# Tuning a minibinder against an HNH endonuclease

Target, an HNH endonuclease: MAKDWAEWFYQSQAWKNTRAAYIVHAGGYCERCRREVERGKRSLADMKPIKIVHHKIYLTPENINDPTVSLSFDNLEGVCEEHHNREHKAGKGKRYRFDERGQPVPL

Starting minibinder: SRVEKERRAAKKHVAHQAKVYKAGLLSYAGFRRNARGYVRLAILQMERAGVDPREVRRAKRTMLDELIAEVLAQ

Modelled complex:
Amino acid sequence: MAKDWAEWFYQSQAWKNTRAAYIVHAGGYCERCRREVERGKRSLADMKPIKIVHHKIYLTPENINDPTVSLSFDNLEGVCEEHHNREHKAGKGKRYRFDERGQPVPL
Amino acid sequence: SRVEKERRAAKKHVAHQAKVYKAGLLSYAGFRRNARGYVRLAILQMERAGVDPREVRRAKRTMLDELIAEVLAQ
Repeated sequence: MAKDWAEWFYQSQAWKNTRAAYIVHAGGYCERCRREVERGKRSLADMKPIKIVHHKIYLTPENINDPTVSLSFDNLEGVCEEHHNREHKAGKGKRYRFDERGQPVPL
Repeated sequence: SRVEKERRAAKKHVAHQAKVYKAGLLSYAGFRRNARGYVRLAILQMERAGVDPREVRRAKRTMLDELIAEVLAQ
């Protein structure tokens, strides 16, 4: 969780409500597990619940106050601890940075 | 059987959605939509495993409503 400039957002009621609504909308289970099941790489019985909801385009001081970025379901993904941990290890504490065109690029 | 295995896995997920629905956190339409998604995944696994097409067609017709009835009766 970002410490300085984003803490107010992640503790806000707007974010807490959006996160809860998104988990329900997504069906309660990790979206990456679901894609693995769809691709034949995971059994249906082994789908894991959502534990983390993160932004696909990560937040910046510039975009955090734009609810079409910070609170939009289109910019959210729900993942389990397993997939979250894979992502953290690959990114060394960050998932991605965004380039000049707003595209995610690995760190 | 493979049908029973995949049905049991789908039922687990549909039952979880039923609890969220009964708690007032999900509309019936939302519950049914999510349940349909899990049944569809079960059917996909049956197809990949080579389950008899007649059993797959039966599952497509009946599994969603059967599972919904079972989990809401609990």

Nothing here was tested in a laboratory: all structures and all effects on binding are model predictions.

## Round 1: H16S and R48D

In the binder's first helix, His16 rests against target Tyr29. In its second, Arg48 hydrogen-bonds to the backbone of target Val37 and Glu38. What happens with serine and aspartate in their places?

Result: Predicted affinity is far lower, and no reliable pose emerges. Aspartate cannot donate arginine's hydrogen bonds and may repel target Glu38, but either mutation could be responsible. The starting design remains the incumbent, the best so far.

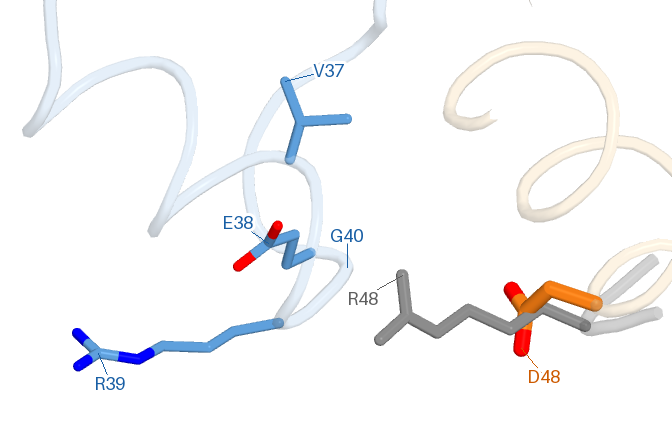
R48D near target Val37, Glu38, Arg39 and Gly40, with the old side chain gray, the new one orange and target residues blue. The close-ups each come from a single predicted structure, whose polar contacts are dashed; the discussion ignores those that don't recur across predictions.

## Round 2: A10Y and G37Y

Binder Ala10 only grazes target Leu44, and binder Gly37 only grazes target Arg34. How do tyrosines fare at these two helical positions?

Result: The pair is predicted to weaken binding greatly and is dropped. The model cannot place the binder with confidence, perhaps because at least one site lacks room for a ring.

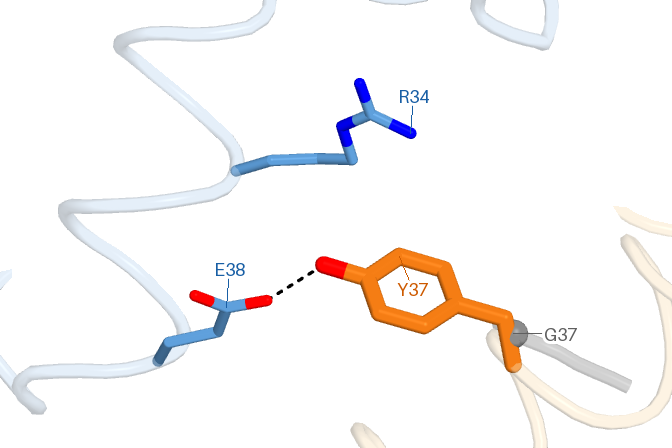
G37Y beside target Arg34 and Glu38.

## Round 3: H16I

Binder His16 leans on the ring of target Tyr29. What does branched, nonpolar isoleucine do there?

Result: The mutation is computed to be strongly unfavorable and is set aside. Ile16 still lies against Tyr29, so the contacts do not explain the loss.

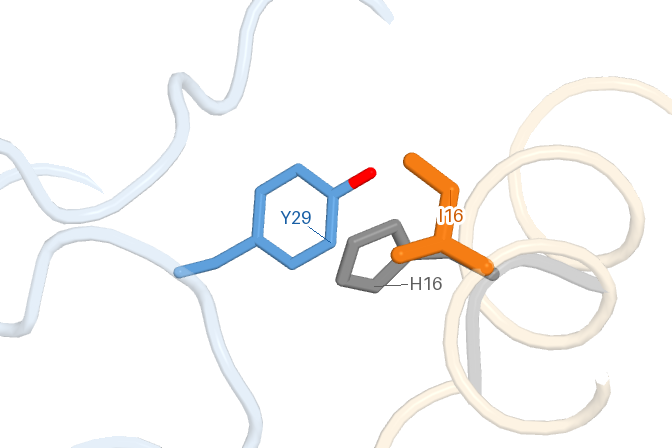
H16I next to target Tyr29.

## Round 4: Q45R

Gln45, in the binder's second helix, brushes target Val37 and Leu44. What follows from a longer, positively charged side chain?

Result: Predicted affinity drops sharply, with no dependable pose, so glutamine stays. Arginine may be crowded here or repelled by the target's nearby Arg42.

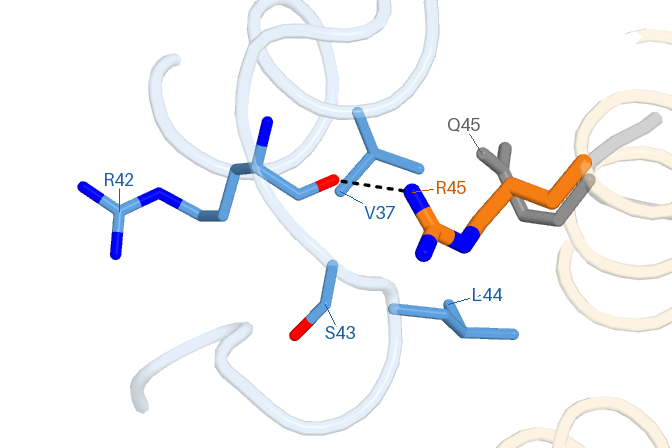
Q45R amid target Val37, Arg42, Ser43 and Leu44.

## Round 5: H13L and H16N

Binder His13 sits against target Tyr29 and Leu44, hydrogen-bonding to Tyr29 and to the Leu44 backbone. One turn along, His16 also touches Tyr29. How do leucine and asparagine compare?

Result: Together they are predicted to strengthen binding, and this design becomes the incumbent. Leu13 gives up the hydrogen bonds but nestles against target Tyr29, Leu44 and Met47, while Asn16 keeps touching Tyr29. Binder Arg48 also gains contact with target Gly40. Leucine plausibly suits this largely nonpolar patch, though the credit cannot be divided between the mutations.

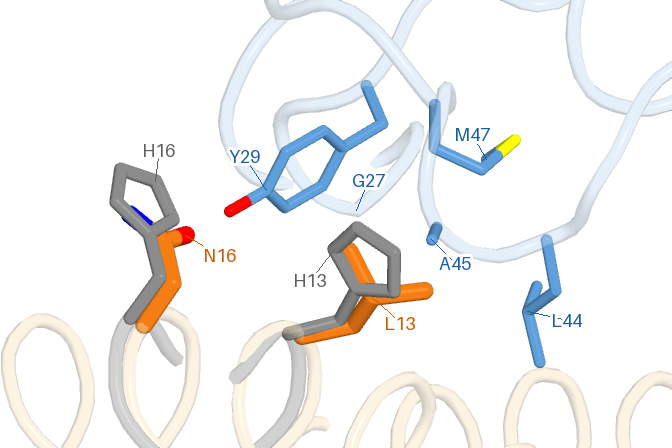
H13L and H16N with target Tyr29, Leu44 and Met47.

## Round 6: Q45I

In the incumbent, binder Gln45 hydrogen-bonds to the backbone of target Val37. What if its amide gives way to a hydrocarbon?

Result: Predicted affinity is essentially unchanged, and the incumbent stands. Ile45 lies against target Val37 and Leu44, which may offset losing both the hydrogen bond and binder Arg48's contact with target Gly40.

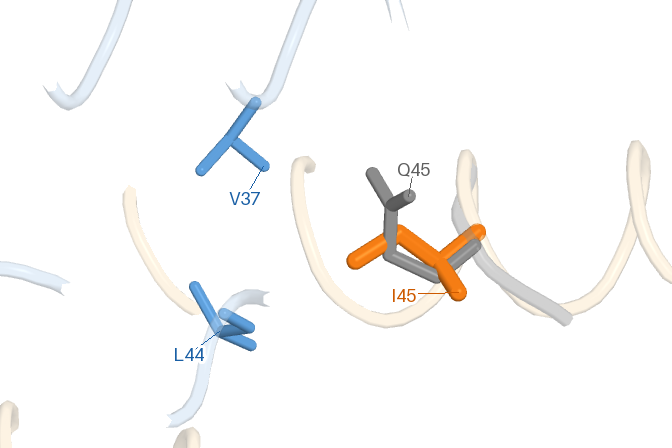
Q45I beside target Val37 and Leu44.

## Round 7: Q45D and R48G

Binder Gln45 and Arg48 both hydrogen-bond to the target backbone at Val37, and Arg48 also reaches Glu38 and Gly40. What do aspartate and glycine make of this site?

Result: The combination is computed to be highly unfavorable and is discarded. Asp45 hydrogen-bonds to the backbone of target Leu44 instead, and Gly48 makes no lasting contact. Losing arginine's hold on the end of the target helix is a likely cause, though it is not tested alone.

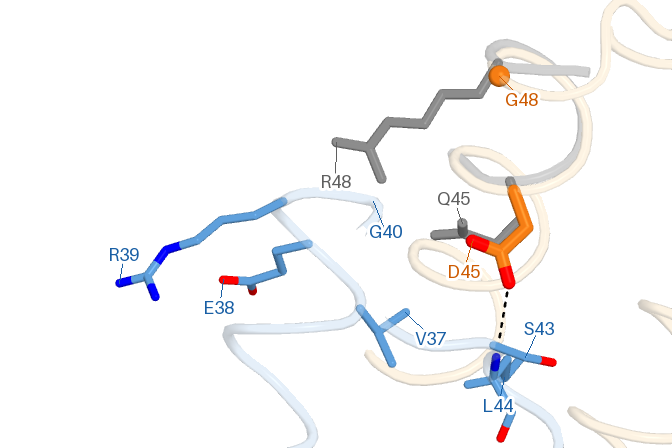
Q45D and R48G near target Val37, Glu38, Gly40 and Leu44.

## Round 8: Q17R

Gln17, in the binder's first helix, lies against Gly27 in a target loop and hydrogen-bonds to its backbone. How does arginine behave here?

Result: The effect on binding is computed to be about neutral, so Gln17 stays. Arg17 makes the same contacts with Gly27, although binder Val20 loses touch with target Val24. Either long hydrogen-bond donor seems to serve.

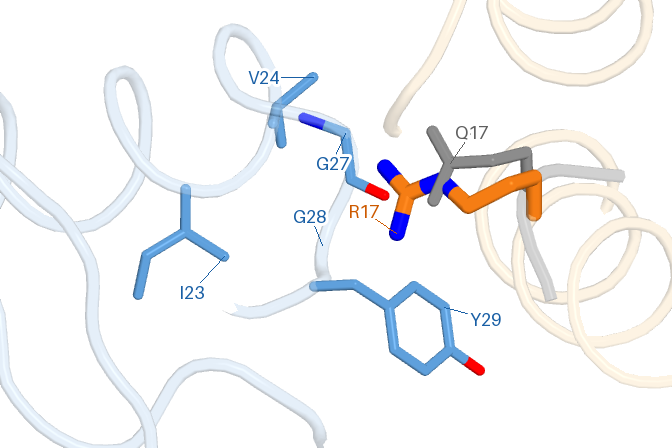
Q17R by target Val24, Gly27, Gly28 and Tyr29.

## Round 9: R33M

Arg33, in the binder's second helix, makes only glancing contact with target His25. What comes of swapping it for uncharged methionine?

Result: Predicted affinity hardly moves, and the incumbent is retained. Met33 has no persistent partner on the target, suggesting that this position contributes little.

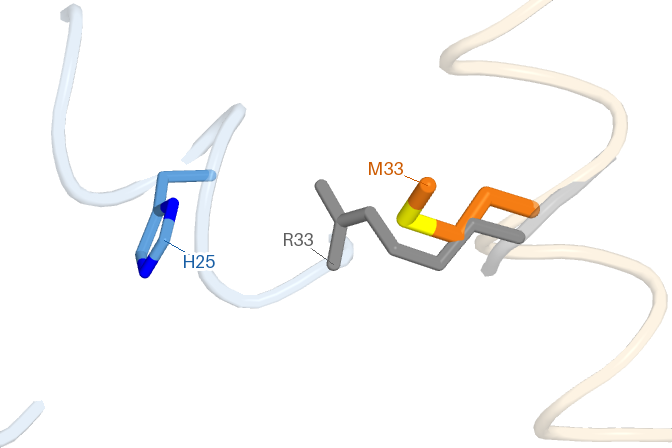
R33M near target His25.

## Round 10: Q17E and L41W

Binder Gln17 hydrogen-bonds to the backbone of target Gly27, while Leu41, in the second helix, fits against target Val37, Glu38 and Leu44. What is the effect of an acid at the first site and a large ring at the second?

Result: These mutations are predicted to weaken binding severely and are not kept. No trustworthy pose is found. Glutamate lacks glutamine's donor group and tryptophan may overfill leucine's space; either could be the cause.

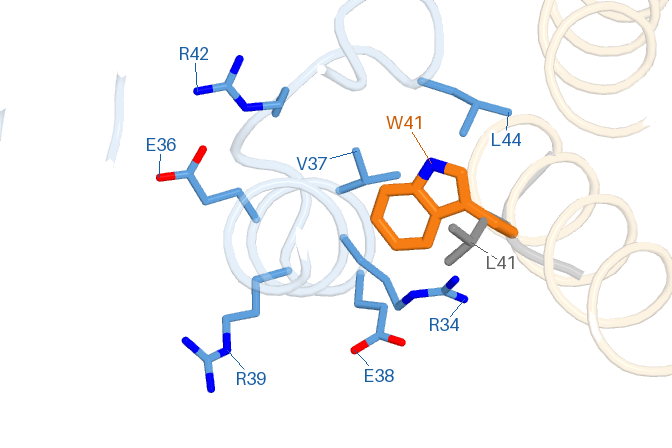
L41W overlaid on the incumbent's pose, with target Arg34, Val37, Glu38 and Leu44.

## Round 11: A9K and R48W

Ala9, in the binder's first helix, tucks against target Leu44 and Ala45. Binder Arg48 engages target Val37, Glu38 and Gly40. Where do lysine and tryptophan lead?

Result: Predicted affinity is much lower, so the incumbent holds. The binder adopts a different pose, in which Lys9 forms a salt bridge with target Asp66 and touches Thr68, while Trp48 finds no stable partner. The new salt bridge apparently cannot make up for the original arrangement.

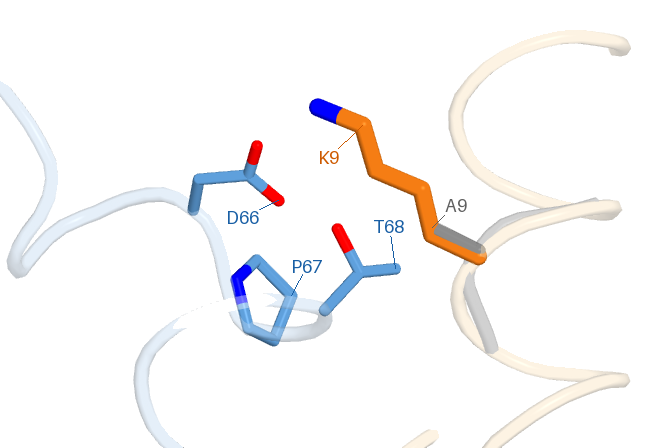
A9K with the two binders superimposed, near target Asp66, Pro67 and Thr68.

## Round 12: Q17A

Binder Gln17 reaches across to the backbone of target Gly27. What happens when it is trimmed to helix-friendly alanine?

Result: The mutation is predicted to weaken binding and is left behind. Ala17 makes no sustained contact, and binder Arg48 loses target Gly40. Read alongside round 8, this suggests that the position needs reach and a hydrogen-bond donor.

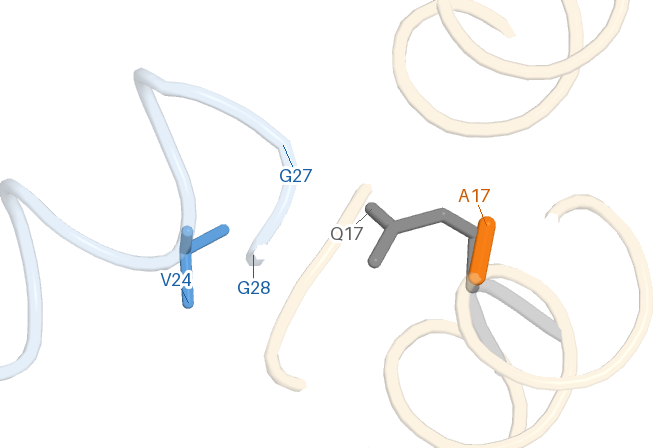
Q17A opposite target Val24, Gly27 and Gly28.

## Round 13: L13Y and R33T

Binder Leu13 sits among target Tyr29, Leu44 and Met47, while Arg33 skims target His25. How do tyrosine and threonine change matters?

Result: Predicted affinity stays about level, and neither mutation is adopted. Tyr13 keeps leucine's partners and hydrogen-bonds to the backbone of target Leu44, Ala45 and Met47; Thr33 makes no regular contact. Binder Lys12 gains a hydrogen bond to the target's Ala45 backbone, and binder Leu41 trades target Val37 for Met47. The added bonds may merely repay the cost of shedding water.

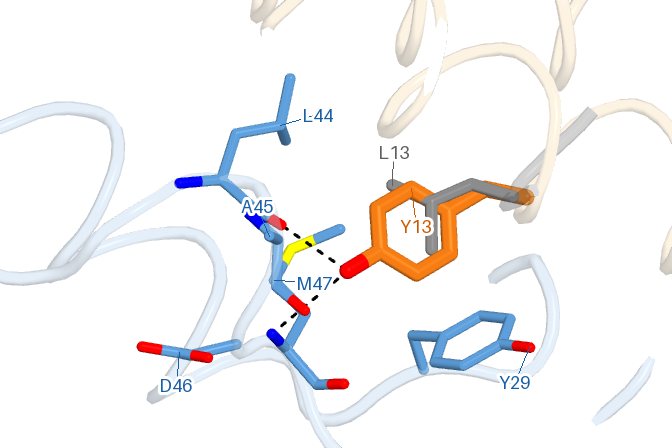
L13Y among target Tyr29, Leu44, Ala45 and Met47.

## Round 14: L41Q

Binder Leu41 is cradled by target Val37, Glu38 and Leu44. What does a polar side chain of similar size do?

Result: Glutamine is computed to be very unfavorable, and leucine stays. The model settles on no convincing pose. Pressing an amide against valine and leucine probably sacrifices hydrophobic contact and leaves its polar atoms unpaired.

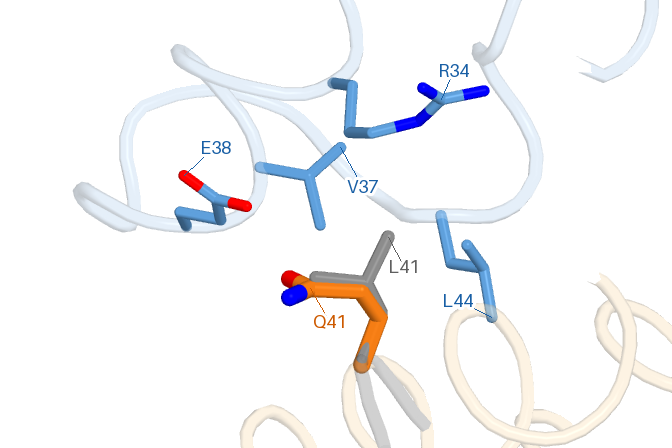
L41Q facing target Arg34, Val37, Glu38 and Leu44.

## Round 15: Y38V and L41Y

In the incumbent, binder Tyr38 lies against target Tyr29 and Arg34, hydrogen-bonding to Arg34 and the Gly27 backbone. Binder Leu41 meets target Val37, Glu38 and Leu44. What if the tyrosine effectively moves one helical turn along?

Result: The exchange is predicted to weaken binding substantially and is not carried forward. Val38 only grazes target Leu44. Tyr41 keeps leucine's partners, adds target Arg34 and Met47, and hydrogen-bonds to Glu38. However, the pose shifts, and binder Asn16, Gln17 and Val20 stop resting on target Tyr29, Gly27 and Val24, respectively. The local gains seem to come at the first helix's expense.

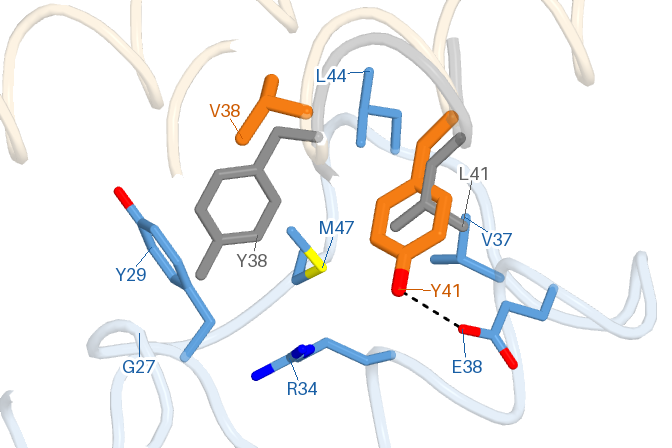
Y38V and L41Y with target Gly27, Tyr29, Arg34, Val37, Glu38, Leu44 and Met47.

## Round 16: N34H

Asn34, in the binder's second helix, lightly touches target Val24, His25 and Gly27, where a helix turns into a loop. How does histidine fare?

Result: Predicted affinity is higher, making this the new incumbent. His34 hydrogen-bonds to the backbone of target His25 and rests on Gly27. Its ring probably spans a gap that asparagine leaves open, and glycine, having no side chain, allows a close approach.

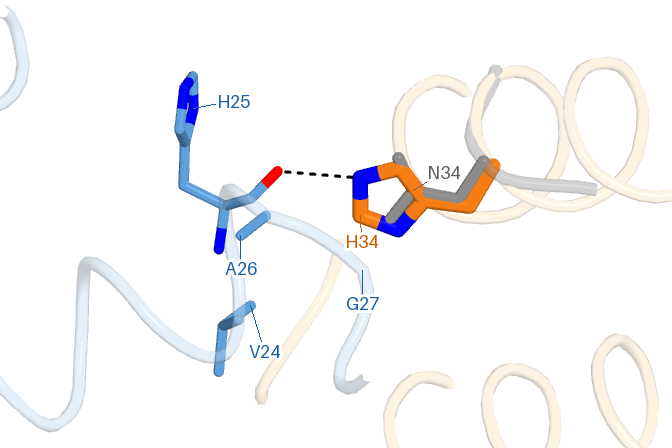
N34H alongside target Val24, His25, Ala26 and Gly27.

## Round 17: Q45K

Binder Gln45 still hydrogen-bonds to the backbone of target Val37. What does flexible, positively charged lysine do in its place?

Result: Lysine is computed to be strongly unfavorable and is rejected. As with arginine in round 4, no credible pose appears. Since isoleucine is tolerated, a long, positive side chain seems more troublesome than a missing hydrogen bond.

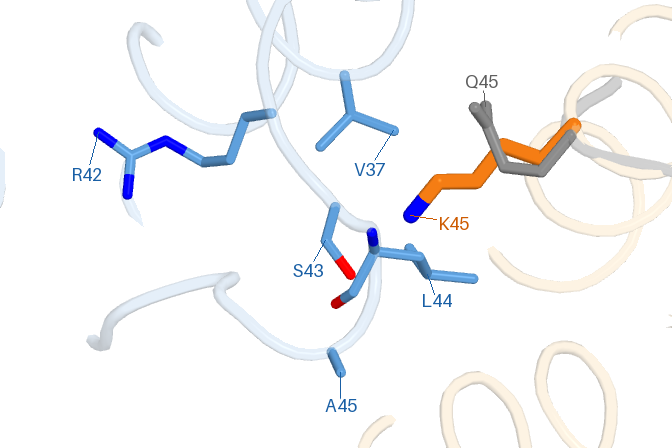
Q45K overlaid on the incumbent's pose, near target Val37, Arg42, Ser43 and Leu44.

## The final design

The best design comes from round 16 and carries H13L, H16N and N34H. Its interface is modelled with confidence, and its predicted affinity is far higher than the starting design's.

Final sequence: SRVEKERRAAKKLVANQAKVYKAGLLSYAGFRRHARGYVRLAILQMERAGVDPREVRRAKRTMLDELIAEVLAQ

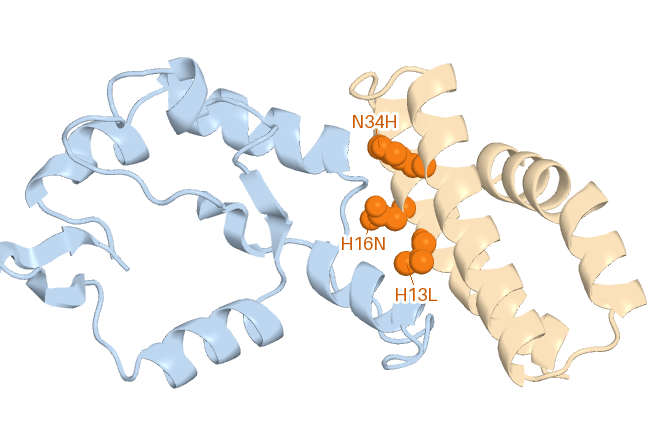
The whole final complex, with the target pale blue, the binder pale orange and side chains that differ from the start as orange spheres.

## What this target wants from a binder

The predictions favor nonpolar contact with target Tyr29, Val37, Leu44 and Met47. Binder Leu13 and Leu41 supply it, with small Ala9 alongside. Position 13 also appears to accept tyrosine, whereas every design replacing Leu41 has much lower predicted affinity. Asn16 accompanies Leu13 against target Tyr29, and binder Val20 and Leu26 cover target Val24.

They also favor hydrogen-bond donors that reach the target's exposed backbone. On the binder, these are glutamine or arginine at 17 and tyrosine at 38 for target Gly27, histidine at 34 for target His25, and arginine at 48 for target Val37 and Glu38. The case for Tyr38 and Arg48 rests on paired mutations. Binder Arg40 forms a salt bridge with target Glu38 in the final model, but is never varied. Position 45 does best uncharged, as glutamine or isoleucine, and position 33 seems permissive.

The predictions argue against isoleucine at binder position 16, alanine at 17, glutamine at 41, and lysine or arginine at 45. Bulky residues at 9, 10, 37 and 41 are also suspect, though each is tried only alongside another mutation.